# A nanobody against an FAD-binding FR-type domain

A methionine on a strand, with proline-bearing loops nearby, marks this site on an FAD-binding FR-type domain-containing protein from Pseudomonadota. What should a nanobody place against such a surface? Every structure and binding effect here comes from calculation, not experiment.

The target: MAKPTPRVLEVIGTRYITPNMCRVTLGGAGMVDFPIDQESAYIKLMFPQDADSRPLMRTYTVSVQREDAIDVDFALHETEGPASAWARNAQVGNQILIGGPGPKKAH

The starting nanobody: QVQLVESGGGLVRTGGSLRLSCAASGSDVFIVQAKWYRQAPGLQREWIATIWYGFPDRYASSVEGRFTGSRENEETVYLYLNNLEPEDTAVYYCEVFIFDTGESYWGQGTQVTVSS

Backbone model:
């Protein structure tokens, strides 16, 4: 397995799968050579902030893998953090940098 | 073990140009964001540009149109300073965010001096 480089992915859809869980579908040209069979694999998401702010890195998992896209699930909180805010406001065409996929979650 | 070095500063006349370099070294270095700042004597450090991997670059209004960032490779980012004015005189710093470490690193700065 080649060492993963950062990928730029594009939001191609969002939907709520429960009132408190937003599923963001990520695709685009950055999915080229994304490995198969990666459901439950760890990924790092880097959330771009304002030009004045440091990037925020958070670990998520591939919830569903599609042919040329992945789904990532975001738990939404009453007290909204930067990742939840990004997911709540995500629109088709928005971009995000990811690393991985890495090892799958331990059971 | 990431080390960051700025270079390319110097003395130029008004209207001149310089190319600043921000180079990181170490294992598994991938710059995903390079922010450029400058600090003139007696003033606060000023953000001037953000150069991204994969996202649009951004510039402070004071330098937009005159300064342009570019990416040489995963480890090196340039800032081209064009049409320099005496007010651009400052020490220029870059802060890079490295993907694999998830941390930011600063260089020591490079002096730019613009004479009349």
């Amino acid at each position: 397995m080649a060492k993963p480089t950062p990928r730029v992915l594009e939001v191609i859809g969002t939907r709520y799968i429960t009132p408190n869980m937003c599923r963001v579908t990520l695709g685009g040209a950055g999915m080229v050579d994304f490995p198969i069979d990666q459901e439950s694999a760890y990924i790092k998401l880097m959330f771009p902030q304002d030009a004045d702010s440091r990037p925020l890195m958070r670990t998520y998992t591939v919830s569903v893998q599609r042919e040329d896209a992945i789904d990532v699930d975001f738990a939404l909180h009453e007290t909204e953090g930067p990742a939840s805010a990004w997911a709540r406001n995500a629109q088709v065409g928005n971009q995000i940098l990811i690393g991985g996929p890495g090892p799958k979650k331990a059971h | 073990q990431v080390q960051l070095v700025e270079s390319g500063g110097g003395l130029v006349r008004t209207g001149g140009s310089l190319r600043l370099s921000c180079a990181a070294s170490g294992s598994d270095v991938f710059i995903v964001q390079a922010k450029w700042y400058r600090q003139a004597p007696g003033l606060q450090r000023e953000w001037i540009a953000t150069i991204w991997y994969g996202f649009p670059d951004r510039y402070a209004s004071s330098v937009e149109g005159r300064f342009t960032g570019s990416r040489e490779n995963e480890e090196t980012v340039y800032l081209y300073l064009n049409n320099l004015e005496p007010e651009d005189t400052a020490v220029y710093y870059c802060e890079v965010f490295i993907f694999d470490t998830g941390e930011s690193y600063w260089g020591q700065g490079t002096q730019v001096t613009v004479s009349s």

Numbering is sequential along each chain and follows no antibody scheme. Mutations are always in the binder, and each design is built on the best design so far and compared with it.

## CDR3 and the flanking loops

In the binder, Phe30 in CDR1 rests on target Pro6, and Phe97 in CDR3 on target Pro55 and Met57. Is Phe30Asp/Phe97Trp bad news for predicted binding? Yes, very bad news. No reliable pose emerges, so we cannot inspect new contacts. Removing one nonpolar ring or enlarging the other could be responsible.

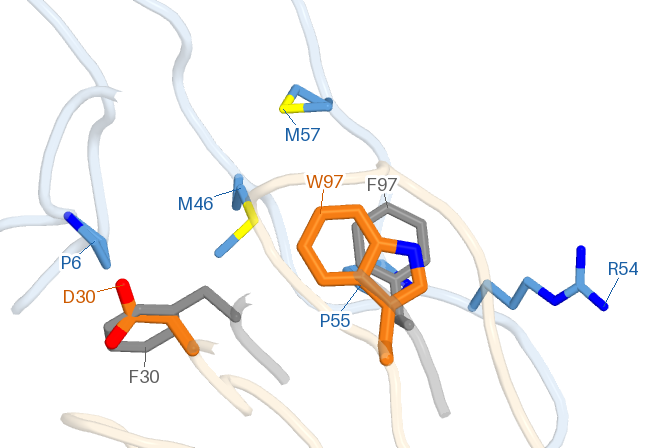
Phe30Asp/Phe97Trp near target Pro6, Pro55 and Met57, with old side chains gray, new ones orange and target residues blue. Each close-up shows one of several predicted models, with close polar atoms joined by dashes; some don't hold up in repeat predictions, and the text doesn't count them.

The binder's Asp28, in CDR1, forms a salt bridge with target Lys3. How does Asp28Gln/Phe97Tyr, which also alters the ring on target Pro55 and Met57, fare in the model? It fares worse, again without a trustworthy pose. Glutamine gives up the charge, and tyrosine may push a hydroxyl into nonpolar surroundings.

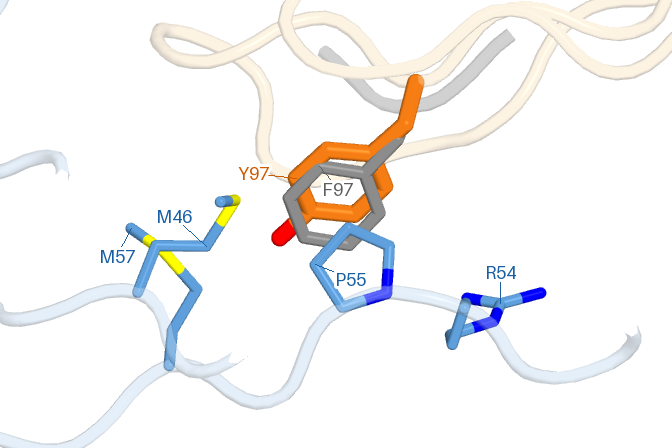
Phe97Tyr beside target Met46, Arg54, Pro55 and Met57.

The binder's Arg58, in CDR2, only grazes target Gln49 through Ala51, while its Gly102, in CDR3, makes a backbone hydrogen bond to target Arg54. Is predicted binding impaired by Arg58Val/Gly102Glu? Not at all; it's enhanced, and we keep both. Val58 settles on target Ala51. Glu102 retains the backbone bond, lies against target Met57 and forms a salt bridge with target Lys44. The binder's Glu103 loses its bridge to target Arg54, but the new contacts plausibly outweigh that.

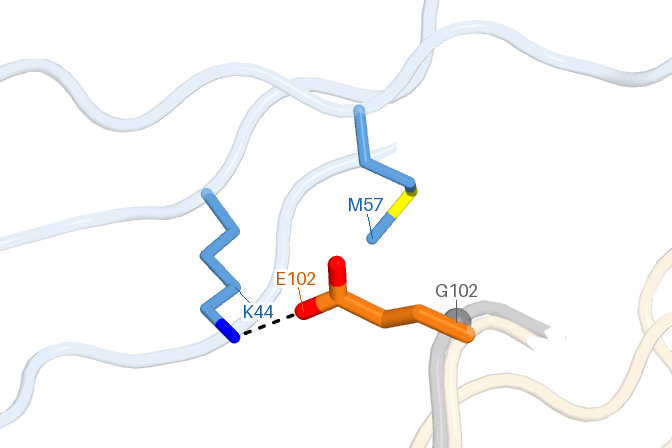
Gly102Glu with target Lys44 and Met57.

The binder's Phe97 now touches target Arg54 as well as Pro55 and Met57. Does Phe97Glu retain, exceed or fall short of the computed binding of the best design so far? It falls far short, and the model cannot place it with confidence. Despite the nearby arginine, this spot apparently needs nonpolar surface more than an opposite charge.

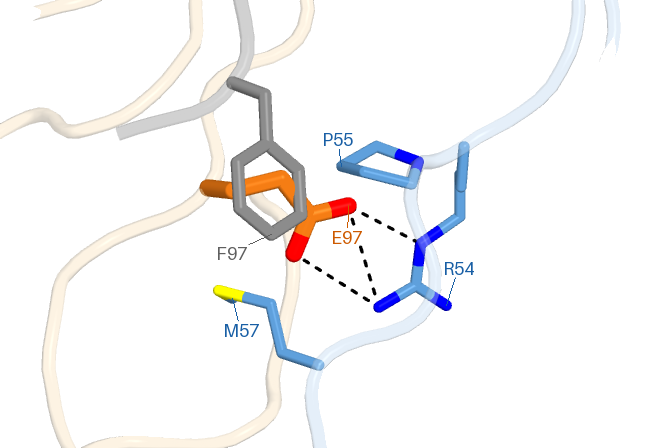
Phe97Glu near target Arg54, Pro55 and Met57.

Take that same phenylalanine together with the binder's Asp100, a CDR3 residue leaning on target Lys3. Is predicted binding preserved in Phe97Trp/Asp100Ser? No, it's reduced. Trp97 reaches target Pro55 and Met57 but not Arg54, Ser100 finds no lasting partner, and the binder's Glu102 loses its backbone bond. The larger ring may fit awkwardly.

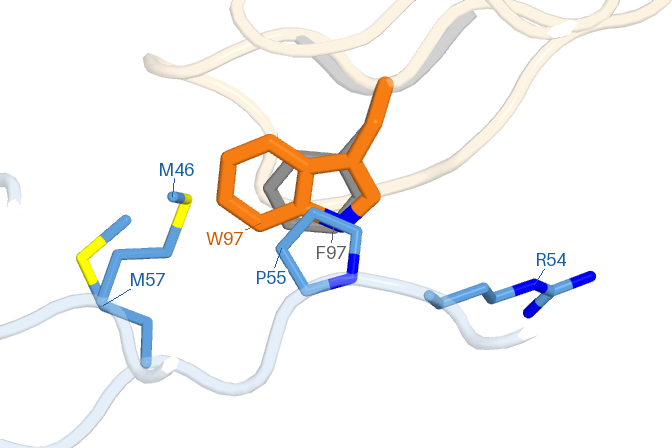
Phe97Trp among target Met46, Arg54, Pro55 and Met57.

## CDR2, CDR1 and their partners

The binder's Val58 touches target Ala51, and its Asp100 touches target Lys3. What is the predicted consequence of Val58Lys/Asp100Ser? Reduced binding. Neither new side chain holds a steady contact. A flexible, charged lysine is probably a poor substitute for valine against alanine's methyl group, although the serine may contribute too.

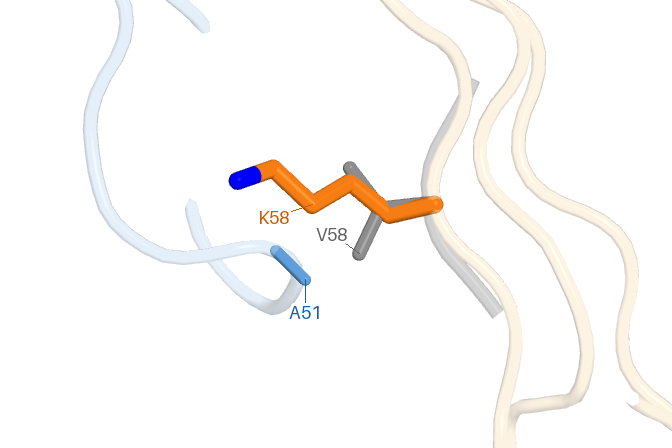
Val58Lys beside target Ala51.

The binder's Phe55, in CDR2, lies across target Met46, Gln95, Ile96 and Leu97. Is Phe55Tyr bad news for modelled binding? No, it's good news, and the tyrosine stays. It packs against target Pro48, Ile96 and Leu97 and hydrogen-bonds to the backbone of target Met46 and Leu97. This mutation comes alone, so it earns the credit. The likely reason is that it keeps the ring while adding a hydroxyl where backbone partners are available.

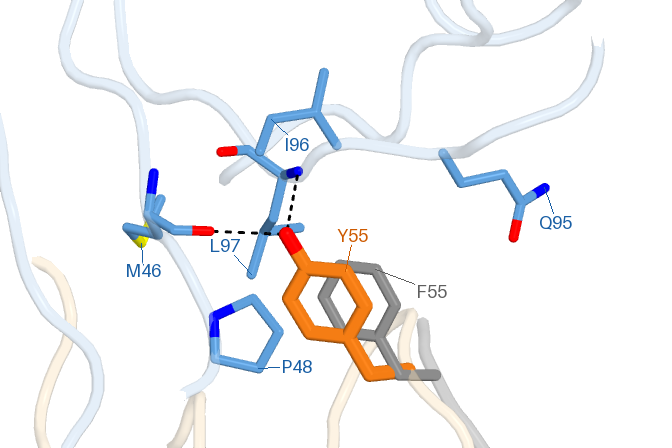
Phe55Tyr with target Met46, Pro48, Gln95, Ile96 and Leu97.

Two CDR2 residues meet target Ala51: Thr50 hydrogen-bonds to its backbone, and Val58 packs against it. How does Thr50Ile/Val58Trp fare in the prediction? Far worse, with no dependable pose. Isoleucine lacks threonine's hydroxyl, and tryptophan may crowd the loop.

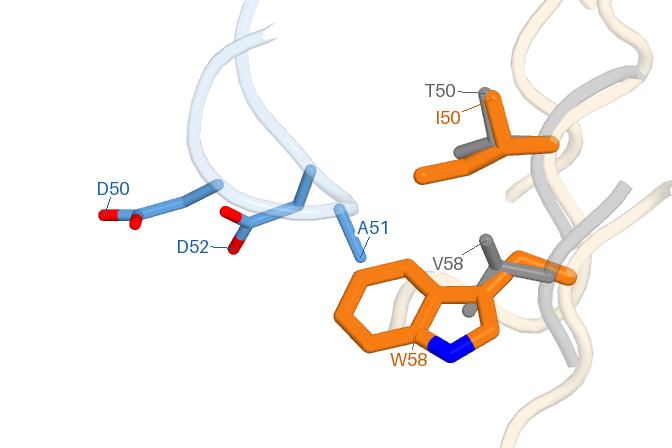
Thr50Ile/Val58Trp laid onto the earlier design's pose, beside target Asp50, Ala51 and Asp52.

The binder's Gln33, in CDR1, hydrogen-bonds to the backbone of target Ser53. Is computed binding impaired by Gln33Leu/Val58Lys, which also replaces the valine on target Ala51? Yes, severely. Leu33 touches target Pro55 but cannot make the side-chain bond, Lys58 again lacks a stable partner, and the binder's Lys35 and Trp47 stop packing on target Asp52. The grip on this loop seems to loosen.

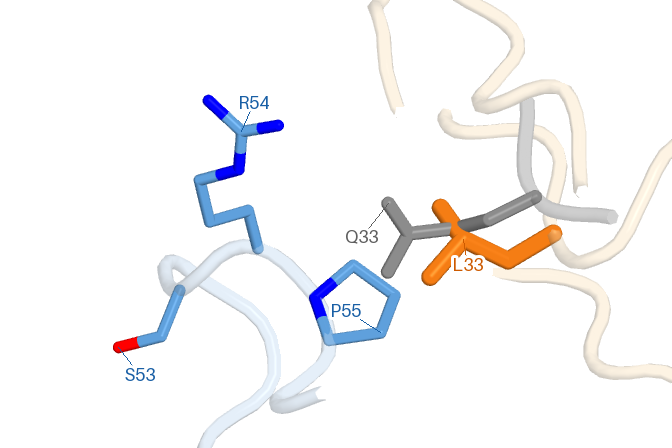
Gln33Leu near target Ser53, Arg54 and Pro55.

The binder's Val29, in CDR1, brushes target Lys3, and its Asp100 by now has no steady contact. Does Val29Ile/Asp100Ser retain, exceed or fall short of the predicted binding of the best design so far? It exceeds it, and both mutations go forward. Ile29 makes a backbone hydrogen bond to target Lys3, perhaps through a small adjustment of CDR1, while Ser100 stays unengaged. Notice that this serine also appears in two designs that fare worse: a pair's result says little about either member.

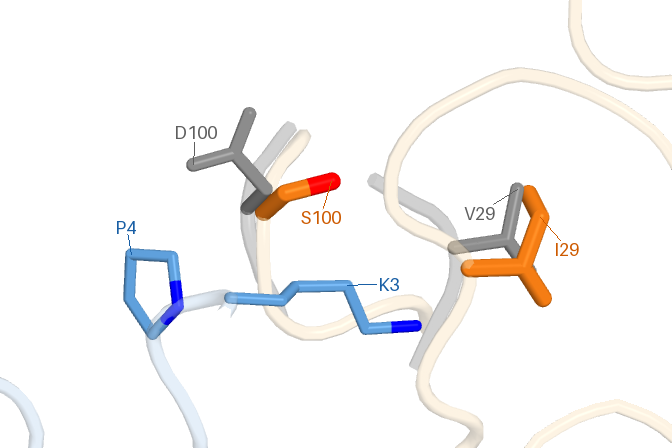
Val29Ile/Asp100Ser with target Lys3 and Pro4.

In CDR2, Tyr53 covers target Pro6, Val8 and Leu97, while Tyr55 bonds to the target backbone and packs near Pro48. Is predicted binding preserved in Tyr53Trp/Tyr55Gly? No, it's greatly reduced. Trp53 keeps target Val8 and Leu97 but leaves Pro6, Gly55 holds nothing, and the pose shifts. Removing the ring at 55 probably takes away an anchor.

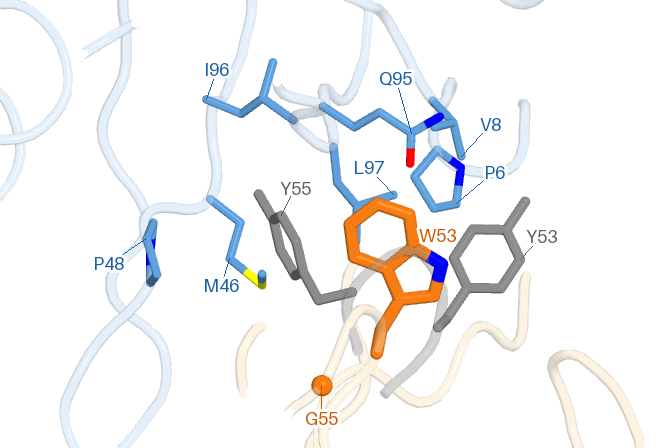
Tyr53Trp/Tyr55Gly near target Pro6, Val8, Met46, Pro48 and Leu97.

## The surface around target Pro6 and Met46

The binder's Phe99, in CDR3, contacts target Pro4, Thr5, Pro6, Met46 and Gly99, and its Val58 still meets target Ala51. What does Val58Met/Phe99Tyr mean for computed binding? It weakens it. Met58 keeps the alanine contact, and Tyr99 gains a hydrogen bond to the backbone of target Gly100. However, the binder's Lys35 and framework Tyr37 lose their bonds to the backbone of target Asp52, though Tyr37 finds another bond to that residue. These contacts leave the cause unclear.

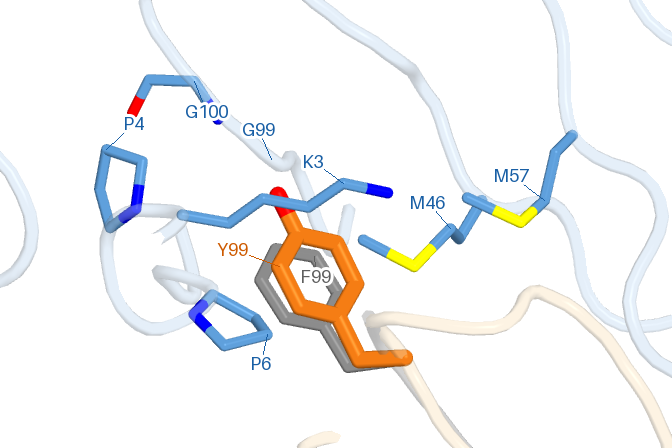
Phe99Tyr with target Lys3, Pro6, Met46, Met57 and Gly100.

Now pair that phenylalanine with the binder's Glu102, the partner of target Lys44 and Met57. Is Phe99Trp/Glu102Asp bad news for predicted binding? Yes, by a wide margin. Trp99 still covers target Pro6, Met46 and Gly99 but leaves Pro4 and Thr5. Asp102 keeps only the backbone bond to target Arg54. Being one carbon shorter than glutamate, it probably cannot reach the lysine, though the larger ring may share the blame.

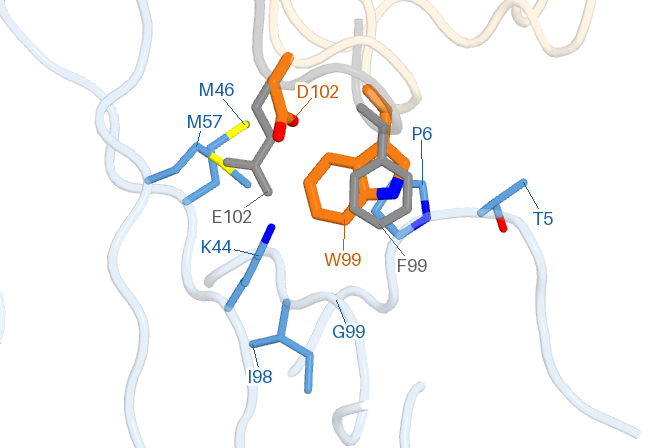
Phe99Trp/Glu102Asp near target Pro6, Lys44, Met46 and Met57.

The binder's Lys35, in CDR1, lies against target Asp52 and Ser53 and bonds to the Asp52 backbone. How does Lys35Ile/Phe99Tyr, which again alters the ring by target Pro6 and Met46, fare in the model? It fares better, and we carry both forward. Ile35 keeps the packing without the bond, and Tyr99 sits on target Pro6, Met46 and Gly99. The binder's Tyr53 gains a bond to the backbone of target Pro6, while its Val58 contact and Glu102 backbone bond disappear. Isoleucine may be cheaper to bury than a charged lysine.

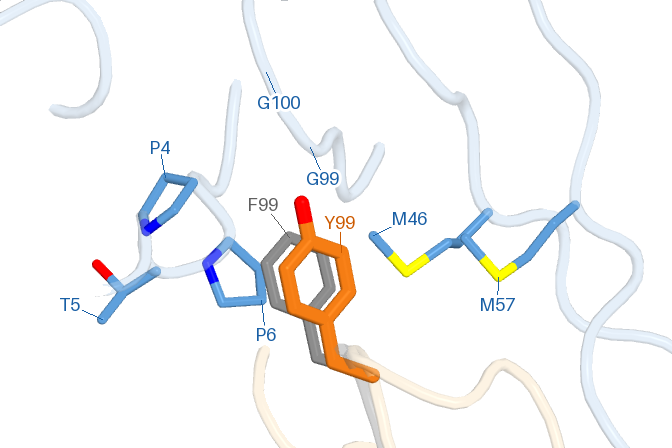
Phe99Tyr among target Pro4, Thr5, Pro6, Met46 and Gly99.

The binder's Ala34, in CDR1, has no steady contact, while its Tyr99 covers target Pro6, Met46 and Gly99. Is predicted binding impaired by Ala34Thr/Tyr99Phe? No, it's about the same, and the best design so far stands. Thr34 is also unengaged. Phe99 regains target Pro4 and Thr5, while the binder's Tyr53 loses its backbone bond. Either ring seems acceptable at 99, hinting that Ile35 matters more in the preceding gain.

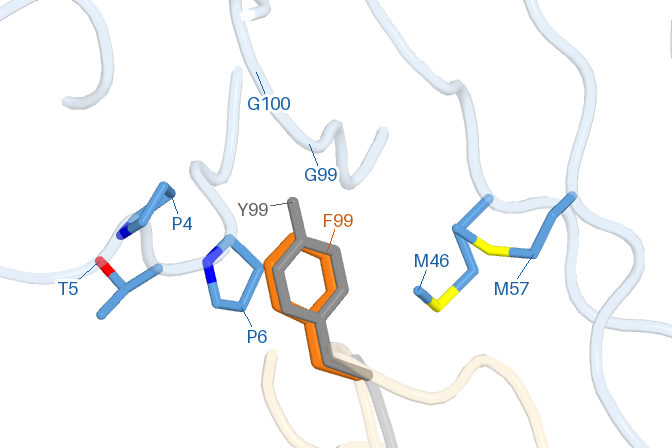
Tyr99Phe with target Pro4, Thr5, Pro6, Met46 and Gly99.

## The aromatic contacts across the site

The binder's Phe30 rests on target Thr5 and Pro6, and its Tyr55 bonds to the backbone of target Met46 and Leu97. Does Phe30His/Tyr55Gln retain, exceed or fall short of the modelled binding of the best design so far? It falls far short. His30 keeps only target Pro6. Gln55 touches target Pro48 and bonds to the Gln95 backbone, but gives up Met46, Ile96 and Leu97. A hydrogen bond apparently cannot make up for the lost nonpolar surface.

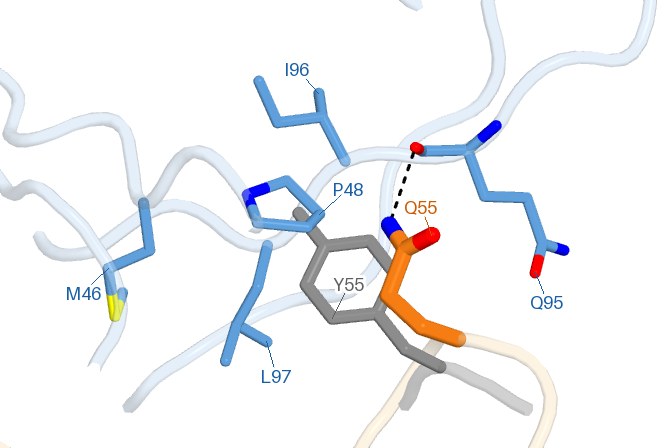
Tyr55Gln near target Met46, Pro48, Gln95, Ile96 and Leu97.

The binder's Thr50 bonds to the backbone of target Ala51, and its Phe97 lies on target Arg54, Pro55 and Met57. Is predicted binding preserved in Thr50Val/Phe97Lys? No, it drops sharply, and no credible pose results. Valine mimics threonine's shape without its hydroxyl, while lysine brings positive charge to a nonpolar patch beside an arginine. Either could be costly.

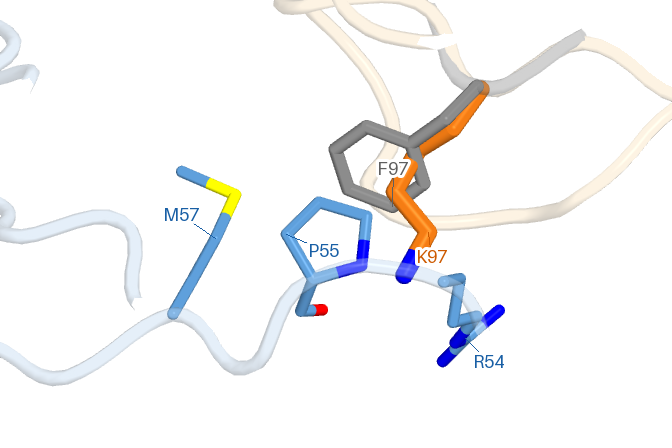
Phe97Lys laid onto the earlier design's pose, beside target Arg54, Pro55 and Met57.

In CDR3, Tyr99 spans target Pro6, Met46 and Gly99, and Ser104 skims target Arg54. What is the computed consequence of Tyr99Thr/Ser104Asn? Greatly reduced binding. Thr99 reaches only target Met46, Asn104 remains marginal, and the binder's Glu103 loses the salt bridge it had regained with target Arg54. Threonine is probably too small to fill the ring's place.

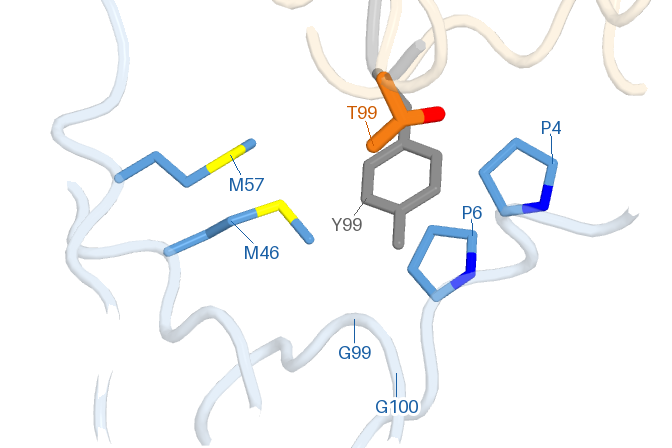
Tyr99Thr near target Pro4, Pro6, Met46 and Gly99.

## What the target asks of a binder

The best design overall carries Val29Ile/Lys35Ile/Phe55Tyr/Arg58Val/Asp100Ser/Phe99Tyr/Gly102Glu. It is predicted to bind far better than the starting nanobody, with a confidently modelled interface.

Its sequence: QVQLVESGGGLVRTGGSLRLSCAASGSDIFIVQAIWYRQAPGLQREWIATIWYGYPDVYASSVEGRFTGSRENEETVYLYLNNLEPEDTAVYYCEVFIYSTEESYWGQGTQVTVSS

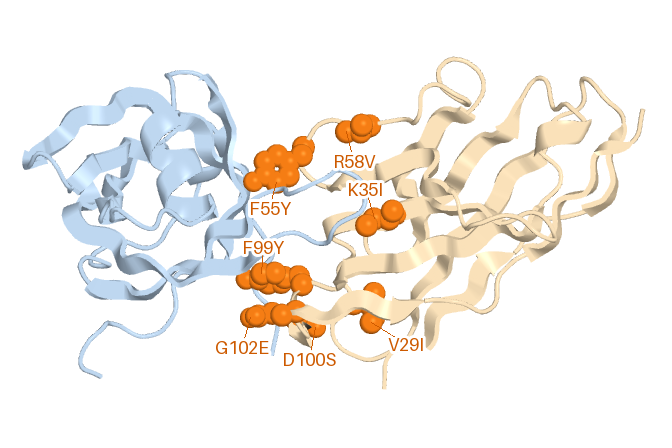
The final complex, with the target pale blue, the binder pale orange and side chains that differ from the start as orange spheres.

The predictions favor aromatic rings over the target's prolines, methionines and leucine. The clearest cases are binder Tyr55, which combines packing with bonds to the target backbone, and binder Phe97, against target Pro55 and Met57. Position 99 appears to accept phenylalanine or tyrosine, while the binder's Phe30, Trp52 and Tyr53 complete the cover.

Along the target loop from Ala51 to Ser53, the favored binder has hydrogen-bonding side chains at Gln33, Tyr37 and Thr50, with nonpolar packing from Ile35 and Trp47. Its acids meet the target's bases: Asp28 with Lys3, Glu102 with Lys44, and Glu103 with Arg54.

The predictions argue against charge or extra bulk at binder position 97, losing the ring at 55 or 99, shortening Glu102, long side chains at 58, and nonpolar replacements at 33 or 50. Only Phe55Tyr and Phe97Glu are tested alone, so the rest of this advice is inferred from paired mutations and modelled contacts.